Student: The target is a SnoaL-like domain-containing protein from Mycobacteriales, possibly just one domain of it: MDTAQDQAAATDVVAAFRTATTTADFDTLMDLLTEDAALTSPLSGRMVFRGKDDLRVLLTAAYGGLSGLRWTDEIGDGNRRVLLAEASVGPFRLTEALVLDLADDGRIRGLSPHLRPWLTLTAVAVRLAPGLFKHPGVLRRAMRGAATP

The starting design is a 91-residue minibinder: GESLDEEVKRIADEALAEALKENEDIDEDDEDDIKKFIEQIGEAFERKSKKDSDILGKYGAALLAFLYYVFIDADEDDPEFQYYFRKLFDQ

In silico complex, binder last:
């Protein structure tokens, strides 16, 4: 029995999420998500990315395009957390409020980022496009919104 | 050299910066202002894309369609969306 490994696996998933995003460790980031995890786009509530395969494409493009990412606050103590951040996309500064919905095992099943200002949000959309256009199925599925998997 | 992905991102950034400079007083609740802004991004992208490249043209059209979807609430069946987006997703 590996009790020390079990205790290490009890590491706060939210803390690991912050580290994985700031160090661009997308393999670790995927391990923090449930298999059916979903992200509602900050660009439109109708645009929902579902499942680890699609989320790897999206999150690699999104967090890979940020510079100076700094998580500044965390609010909540149940299965719903709100993380606040500052970052830049090229020359454009942004702030983020990221709502995380945690499954019973502590892994993330829902991500709902909210970004400001809206013109920087436009810059995010423009810079995400190249990565998503290489994967038109990912984008097409997301644009159908809340359709079942 | 610069990969296609890097080239597209660079051109898109430059196009966006130009459009933002021209629209400092944009009314984000005015659909006509948003349409003009989106079209200015696409026009700048095309102008800055010095290659006569079919793939760069498809990215520009797809970017326009995507921005219409995001900001104008167009759906997949919208004729303007289909017109711009078809260049990237047509077989």

Where do they meet?

Tutor: At a largely hydrophobic, helical target surface running from Trp118 to Met143, flanked by Phe92 and a loop bearing Leu43, Arg46 and Met47. All structures and binding outcomes here are computed, not measured. Each step mutates the parent, the best binder so far.

Student: What does p.Lys9Met + p.Leu63Tyr + p.Ala74Glu do? Lys9 grazes target Pro130, Leu63 rests on target Val126, and Ala74's backbone hydrogen-bonds to target Arg46.

Tutor: It is predicted to impair binding, and no reliable pose emerges. Tyrosine may crowd Val126, though any of the three could be responsible.

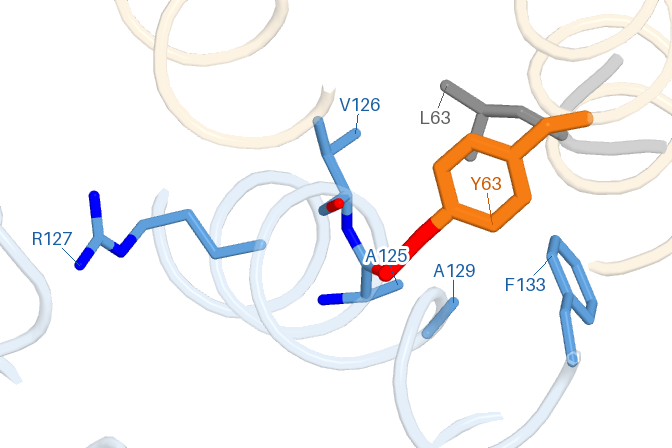
Binder p.Leu63Tyr near target Val126 and Phe133, with the old side chain gray, the new one orange and target residues blue. Throughout, dashed lines are the polar contacts of just the one model drawn; only those that persist from model to model count as bonds in the text.

Student: And p.Phe89Tyr, in helix 4, where the ring lies against target Pro136?

Tutor: Predicted affinity rises, making this the parent. Tyr89 keeps Pro136, packs against target Phe133 and hydrogen-bonds to its backbone. The added hydroxyl probably explains the gain, even though binder Tyr69 loses its backbone bond to target Arg46.

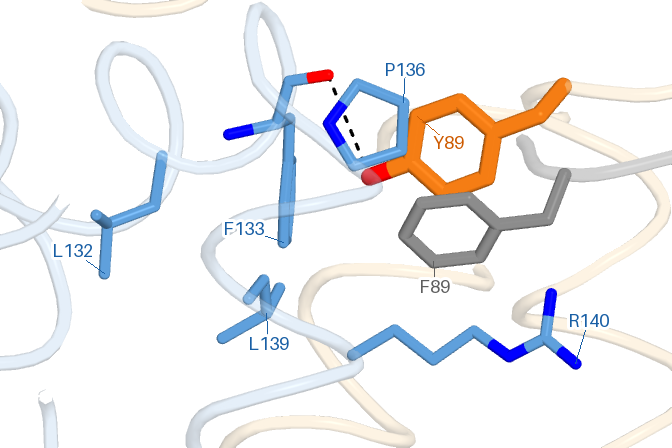
Binder p.Phe89Tyr beside target Phe133 and Pro136.

Student: Next is p.Glu28Arg + p.Asp73His + p.Asp75Leu. Glu28 touches target Trp118, Asp73 forms a salt bridge with target Arg46, and Asp75 brushes that arginine.

Tutor: Predicted affinity falls sharply, with no trustworthy pose. Removing two carboxylates beside a positive charge is a plausible cause, but Arg28 may contribute.

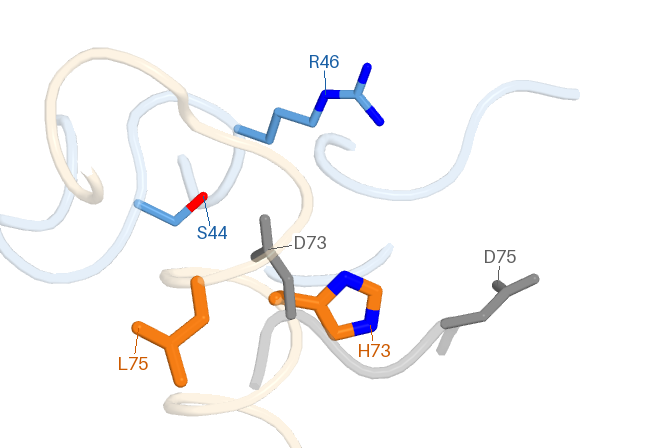
Binder p.Asp73His + p.Asp75Leu near target Ser44 and Arg46.

Student: What about p.Glu28Arg + p.Ile41Leu + p.Phe71Leu? Glu28 meets target Trp118, Ile41 has no lasting target contact, and Phe71 leans on target Thr122.

Tutor: These are predicted to destabilize the complex, leaving its arrangement uncertain. Arg28 appears in both this setback and the previous one, which makes it suspect without isolating it.

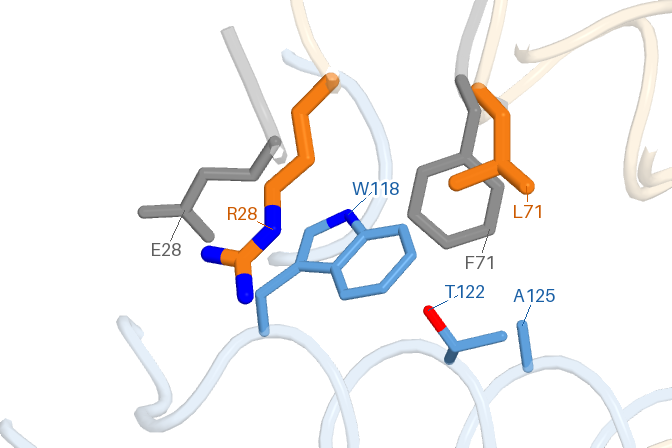
Binder p.Phe71Leu + p.Glu28Arg around target Trp118 and Thr122.

Student: How does p.Phe66Ala fare? That helix 3 ring contacts target Leu43, Met47, Ala125, Ala129, Phe133 and Leu139.

Tutor: It is predicted to impair binding severely, and no dependable pose remains. A methyl group presumably cannot fill the hydrophobic pocket between the target's loop and helices. As a lone mutation, it points directly to Phe66 as an anchor.

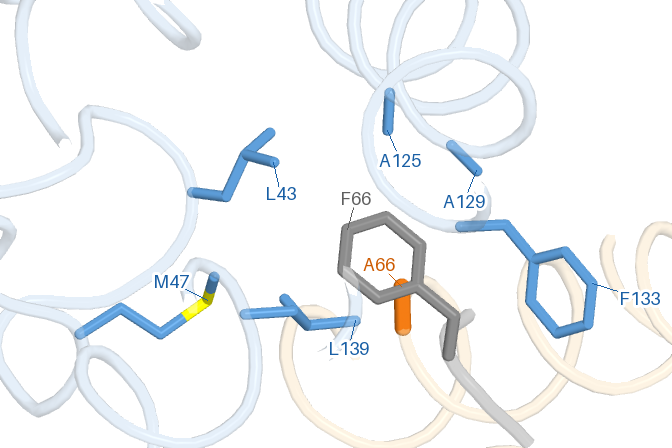
Binder p.Phe66Ala among target Leu43, Met47, Ala125, Ala129, Phe133 and Leu139.

Student: Take p.Lys9Glu + p.Phe85Tyr. Lys9 skims target Arg127 and Pro130, while Phe85 nestles against target Phe133, Leu139 and Met143.

Tutor: Predicted affinity falls, and the binder cannot be placed with confidence. Glutamate near an arginine might seem attractive, but the parent's contacts do not explain this result or say which mutation matters.

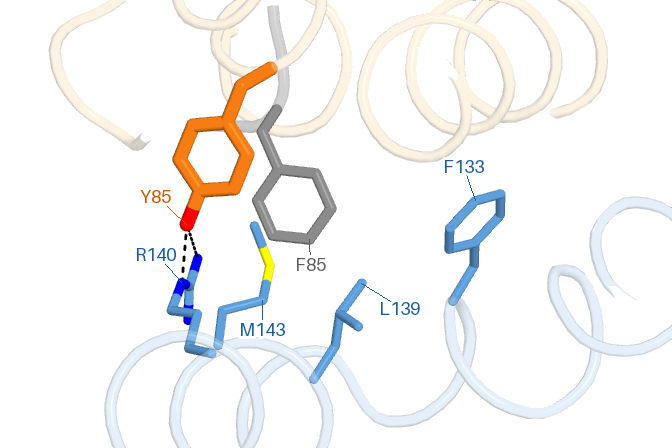
Binder p.Phe85Tyr near target Phe133, Leu139 and Met143.

Student: And p.Leu63Ile + p.Ala74Val + p.Leu88Phe? Leu63 now only grazes target Val126, Ala129 and Phe133. Ala74's backbone bonds to target Arg46, and Leu88 touches target Phe133.

Tutor: The trio is predicted to improve binding greatly and becomes the parent. Ile63 settles against target Val126 and Pro130, Val74 keeps the backbone bond, and Phe88 meets target Phe133, as binder Ala65 now does, although binder Tyr59 leaves it. Snugger hydrophobic packing is the likely reason, but the credit belongs to the set.

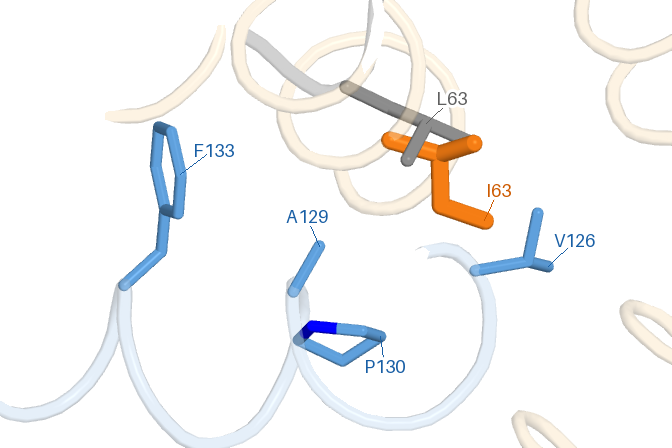
Binder p.Leu63Ile beside target Val126, Ala129, Pro130 and Phe133.

Student: Consider p.Tyr69Lys + p.Val74Tyr + p.Glu76Gln. Tyr69 lies against target Arg46, Met47 and Met143, hydrogen-bonding to the Met143 backbone. Val74 bonds to target Arg46, and Glu76 touches target Met143 and pairs with target Arg144.

Tutor: They are predicted to destabilize the complex badly. Lys69 and Gln76 retain only packing against Met143, Tyr74 has no lasting contact, and binder Asp75 loses a salt bridge to Arg46. The weakened hold on that arginine probably matters, and lysine brings a like charge to the area.

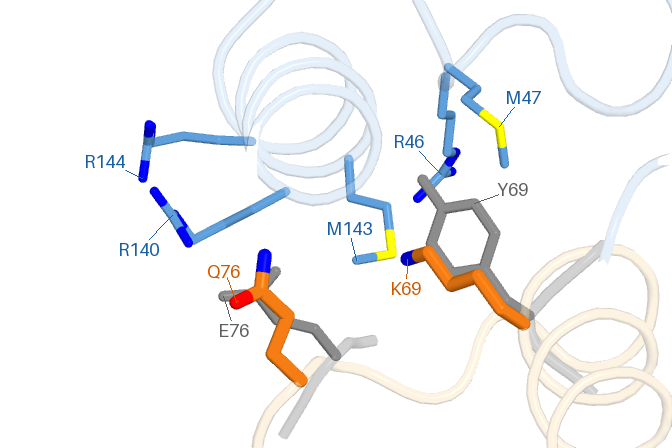
Binder p.Tyr69Lys + p.Glu76Gln near target Arg46, Met47, Met143 and Arg144.

Student: What of p.Leu16Ile + p.Glu28His + p.Tyr59Phe? Leu16 contacts target Phe92, Thr122 and Ala123, Glu28 target Trp118, and Tyr59 target Pro130.

Tutor: Predicted affinity is about level, so the parent stays. Ile16 trades target Thr122 for Val126, His28 keeps Trp118, and Phe59 adds target Lys134, while binder Asp5 loses its salt bridge to that lysine. Gains and losses may cancel.

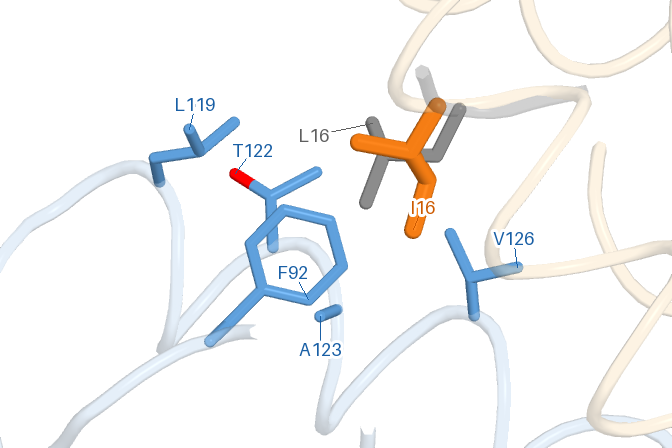
Binder p.Leu16Ile near target Phe92, Thr122, Ala123 and Val126.

Student: Then p.Leu16Val + p.Ala17Val, in helix 1? Leu16 has those same partners, and Ala17 makes no steady target contact.

Tutor: This pair is predicted to stabilize the complex and is carried forward. Both valines touch target Phe92, Val16 reaches target Val126, and binder Ala12 gains target Val126 and Arg127. Binder Tyr69 regains its backbone bond to target Arg46, though the Asp5 salt bridge goes. Shifting bulk from position 16 to 17 may seat the helix better.

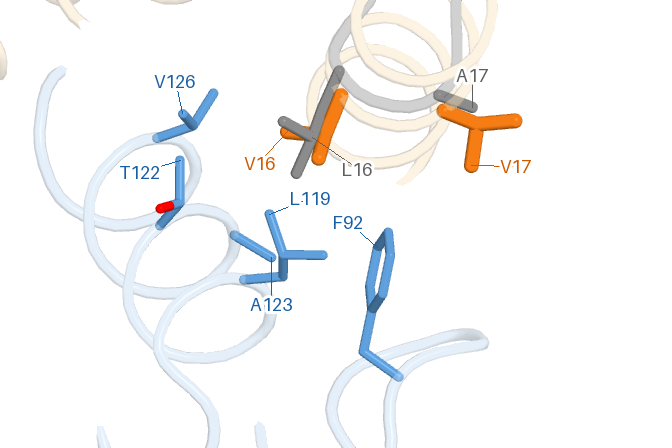
Binder p.Leu16Val + p.Ala17Val near target Phe92, Ala123 and Val126.

Student: What happens with p.Lys9Ala? Lys9 presses against target Arg127, putting two positive charges close together.

Tutor: Predicted binding hardly changes, and the parent stands. Ala9 only brushes the arginine, so relief from repulsion may be offset by lost packing.

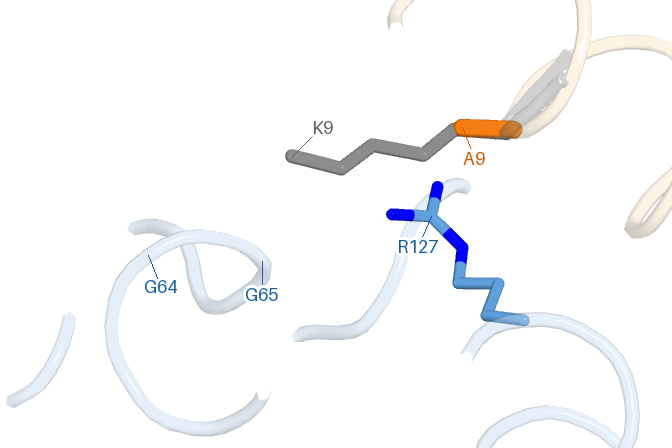
Binder p.Lys9Ala near target Gly64, Gly65 and Arg127.

Student: How about p.Val70Leu + p.Asp73Trp + p.Val74Tyr? Val70 sits on target Leu43, while Asp73's carboxylate and Val74's backbone hold target Arg46.

Tutor: A steep fall in affinity is predicted. Leu70 keeps Leu43, but Trp73 and Tyr74 scarcely reach Arg46, and binder Tyr69 and Asp75 lose their hold on it too. Bulky rings seem to disrupt the whole polar network around that arginine.

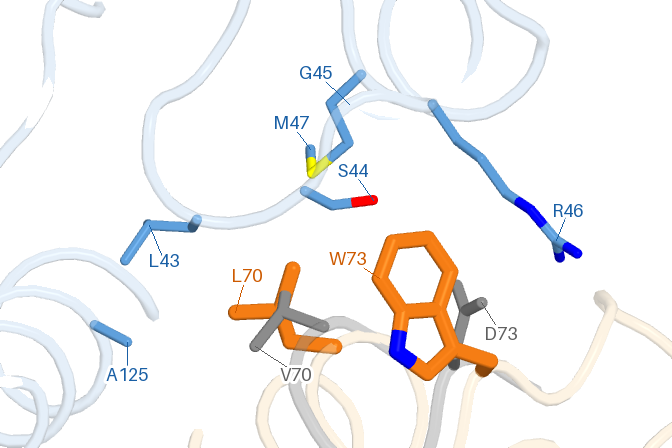
Binder p.Val70Leu + p.Asp73Trp beside target Leu43, Arg46 and Met47.

Student: And p.Val74Met + p.Glu76Asp + p.Tyr89Arg? Val74 bonds to target Arg46, Glu76 meets target Met143 and Arg144, and Tyr89 holds target Phe133 and Pro136.

Tutor: The combination is predicted to impair binding heavily. Asp76 preserves both contacts, but Met74 only grazes Arg46 and Arg89 finds no steady partner. Those two losses are the likelier causes, and the return of binder Asp5's salt bridge does not compensate.

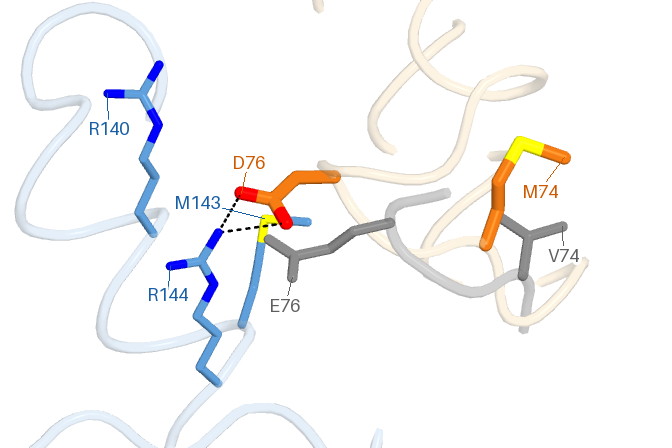
Binder p.Glu76Asp + p.Val74Met, shown with target Arg140, Met143 and Arg144.

Student: What comes of p.Glu76Leu + p.Phe85Tyr? Glu76 touches target Met143 and pairs with target Arg144, and Phe85 now rests just on target Phe133.

Tutor: The complex is predicted to be about as stable, so neither is kept. Leu76 retains Met143 and Tyr85 retains Phe133. The salt bridge to Arg144 disappears, as does binder Asp75's to target Arg46, suggesting that both are dispensable here.

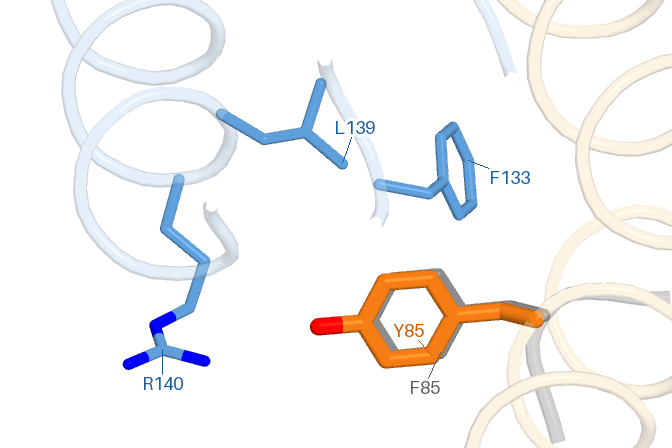
Binder p.Phe85Tyr near target Phe133, Leu139 and Arg140.

Student: Now p.Tyr59Phe + p.Phe71Met + p.Phe85Tyr. Tyr59 lies against target Pro130 and Lys134, Phe71 against target Thr122, and Phe85 against target Phe133.

Tutor: Predicted affinity rises, giving a new parent. Phe59 and Tyr85 keep the same partners, while Met71 adds target Trp118. Methionine's flexible reach may help, but no variant isolates it.

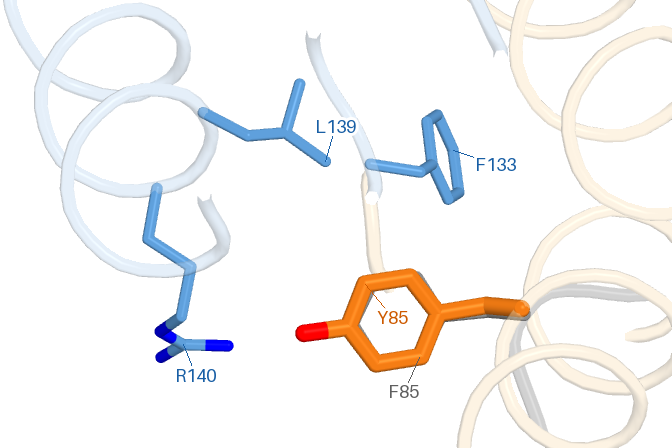
Binder p.Phe85Tyr with target Phe133, Leu139 and Arg140 around it.

Student: What about p.Val8Leu + p.Val70Thr + p.Gln91Asn? Val8 touches target Pro130, Val70 touches target Leu43, and Gln91 has no stable target contact.

Tutor: No real change in binding is predicted, and the parent remains. Leu8 loosens from Pro130, Asn91 stays unengaged, and binder Tyr69 loses its backbone bond to target Arg46. Thr70 still meets Leu43, probably because threonine shares valine's branched shape.

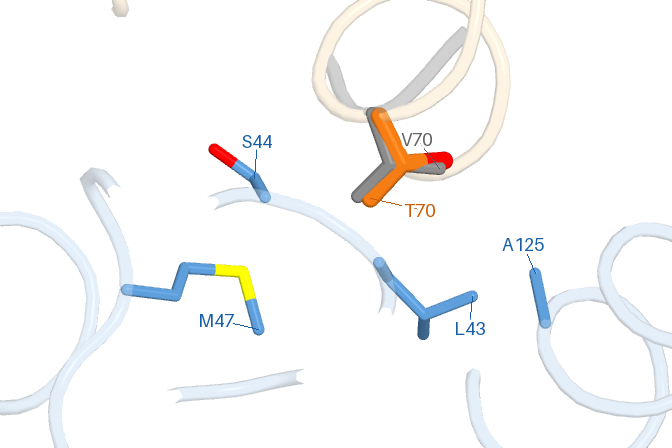
Binder p.Val70Thr near target Leu43, Ser44, Met47 and Ala125.

Student: And p.Lys9Ala + p.Met71Ile + p.Asp75Glu? Lys9 abuts target Arg127, Met71 spans target Trp118 and Thr122, and Asp75 pairs with target Arg46.

Tutor: Predicted affinity holds roughly steady, so the parent is retained. Glu75 keeps the salt bridge, Ala9 skims Arg127, and Ile71 merely brushes Thr122. Losing Trp118 at no evident cost cautions against crediting Met71 alone for the earlier gain.

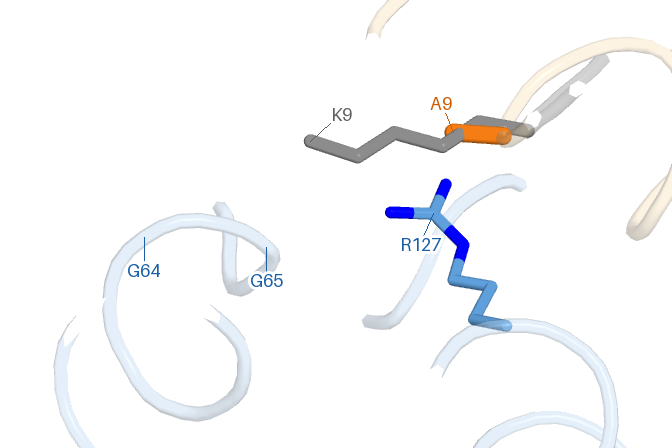
Binder p.Lys9Ala shown with target Gly64, Gly65 and Arg127.

Student: Which design comes out best?

Tutor: The one carrying p.Leu16Val + p.Ala17Val + p.Tyr59Phe + p.Leu63Ile + p.Phe71Met + p.Ala74Val + p.Phe85Tyr + p.Leu88Phe + p.Phe89Tyr. It is predicted to bind far better than the start, with a confidently modelled interface.

Its sequence is: GESLDEEVKRIADEAVVEALKENEDIDEDDEDDIKKFIEQIGEAFERKSKKDSDILGKFGAAILAFLYYVMIDVDEDDPEFQYYYRKFYDQ

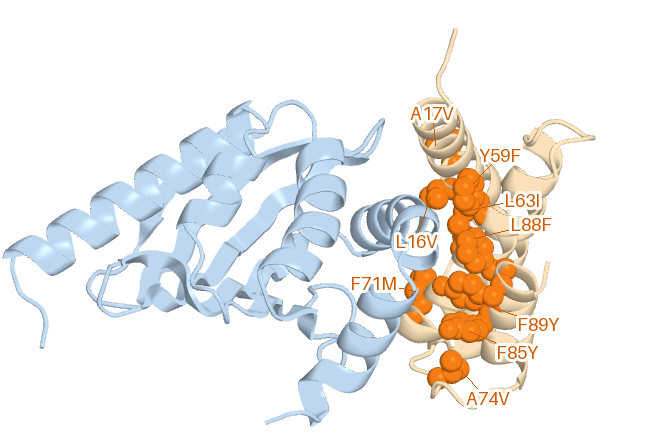
The whole final complex, with the target pale blue, the binder pale orange and side chains that differ from the start as orange spheres.

Student: So what does this target want from a binder?

Tutor: The predictions favor a hydrophobic core with polar bonds at its edges. The clearest evidence is for a large ring at binder position 66, filling the pocket by target Leu43, Met47 and Phe133, and tyrosine at 89, bonding to the target's Phe133 backbone. Grouped mutations also support branched side chains at binder 16, 17 and 63 against target Phe92, Val126 and Pro130, and a ring at 88 against target Phe133.

Around target Arg46, they favor binder Tyr69, Asp73 and a compact residue at 74. Binder positions 70, 75 and 76 appear more tolerant, and alanine serves as well as lysine at 9.

The things to avoid are cutting binder 66 down to alanine and, less certainly because these came with other mutations, arginine at 28 or 89, lysine at 69, losing the acid at 73, and long or bulky side chains at 74.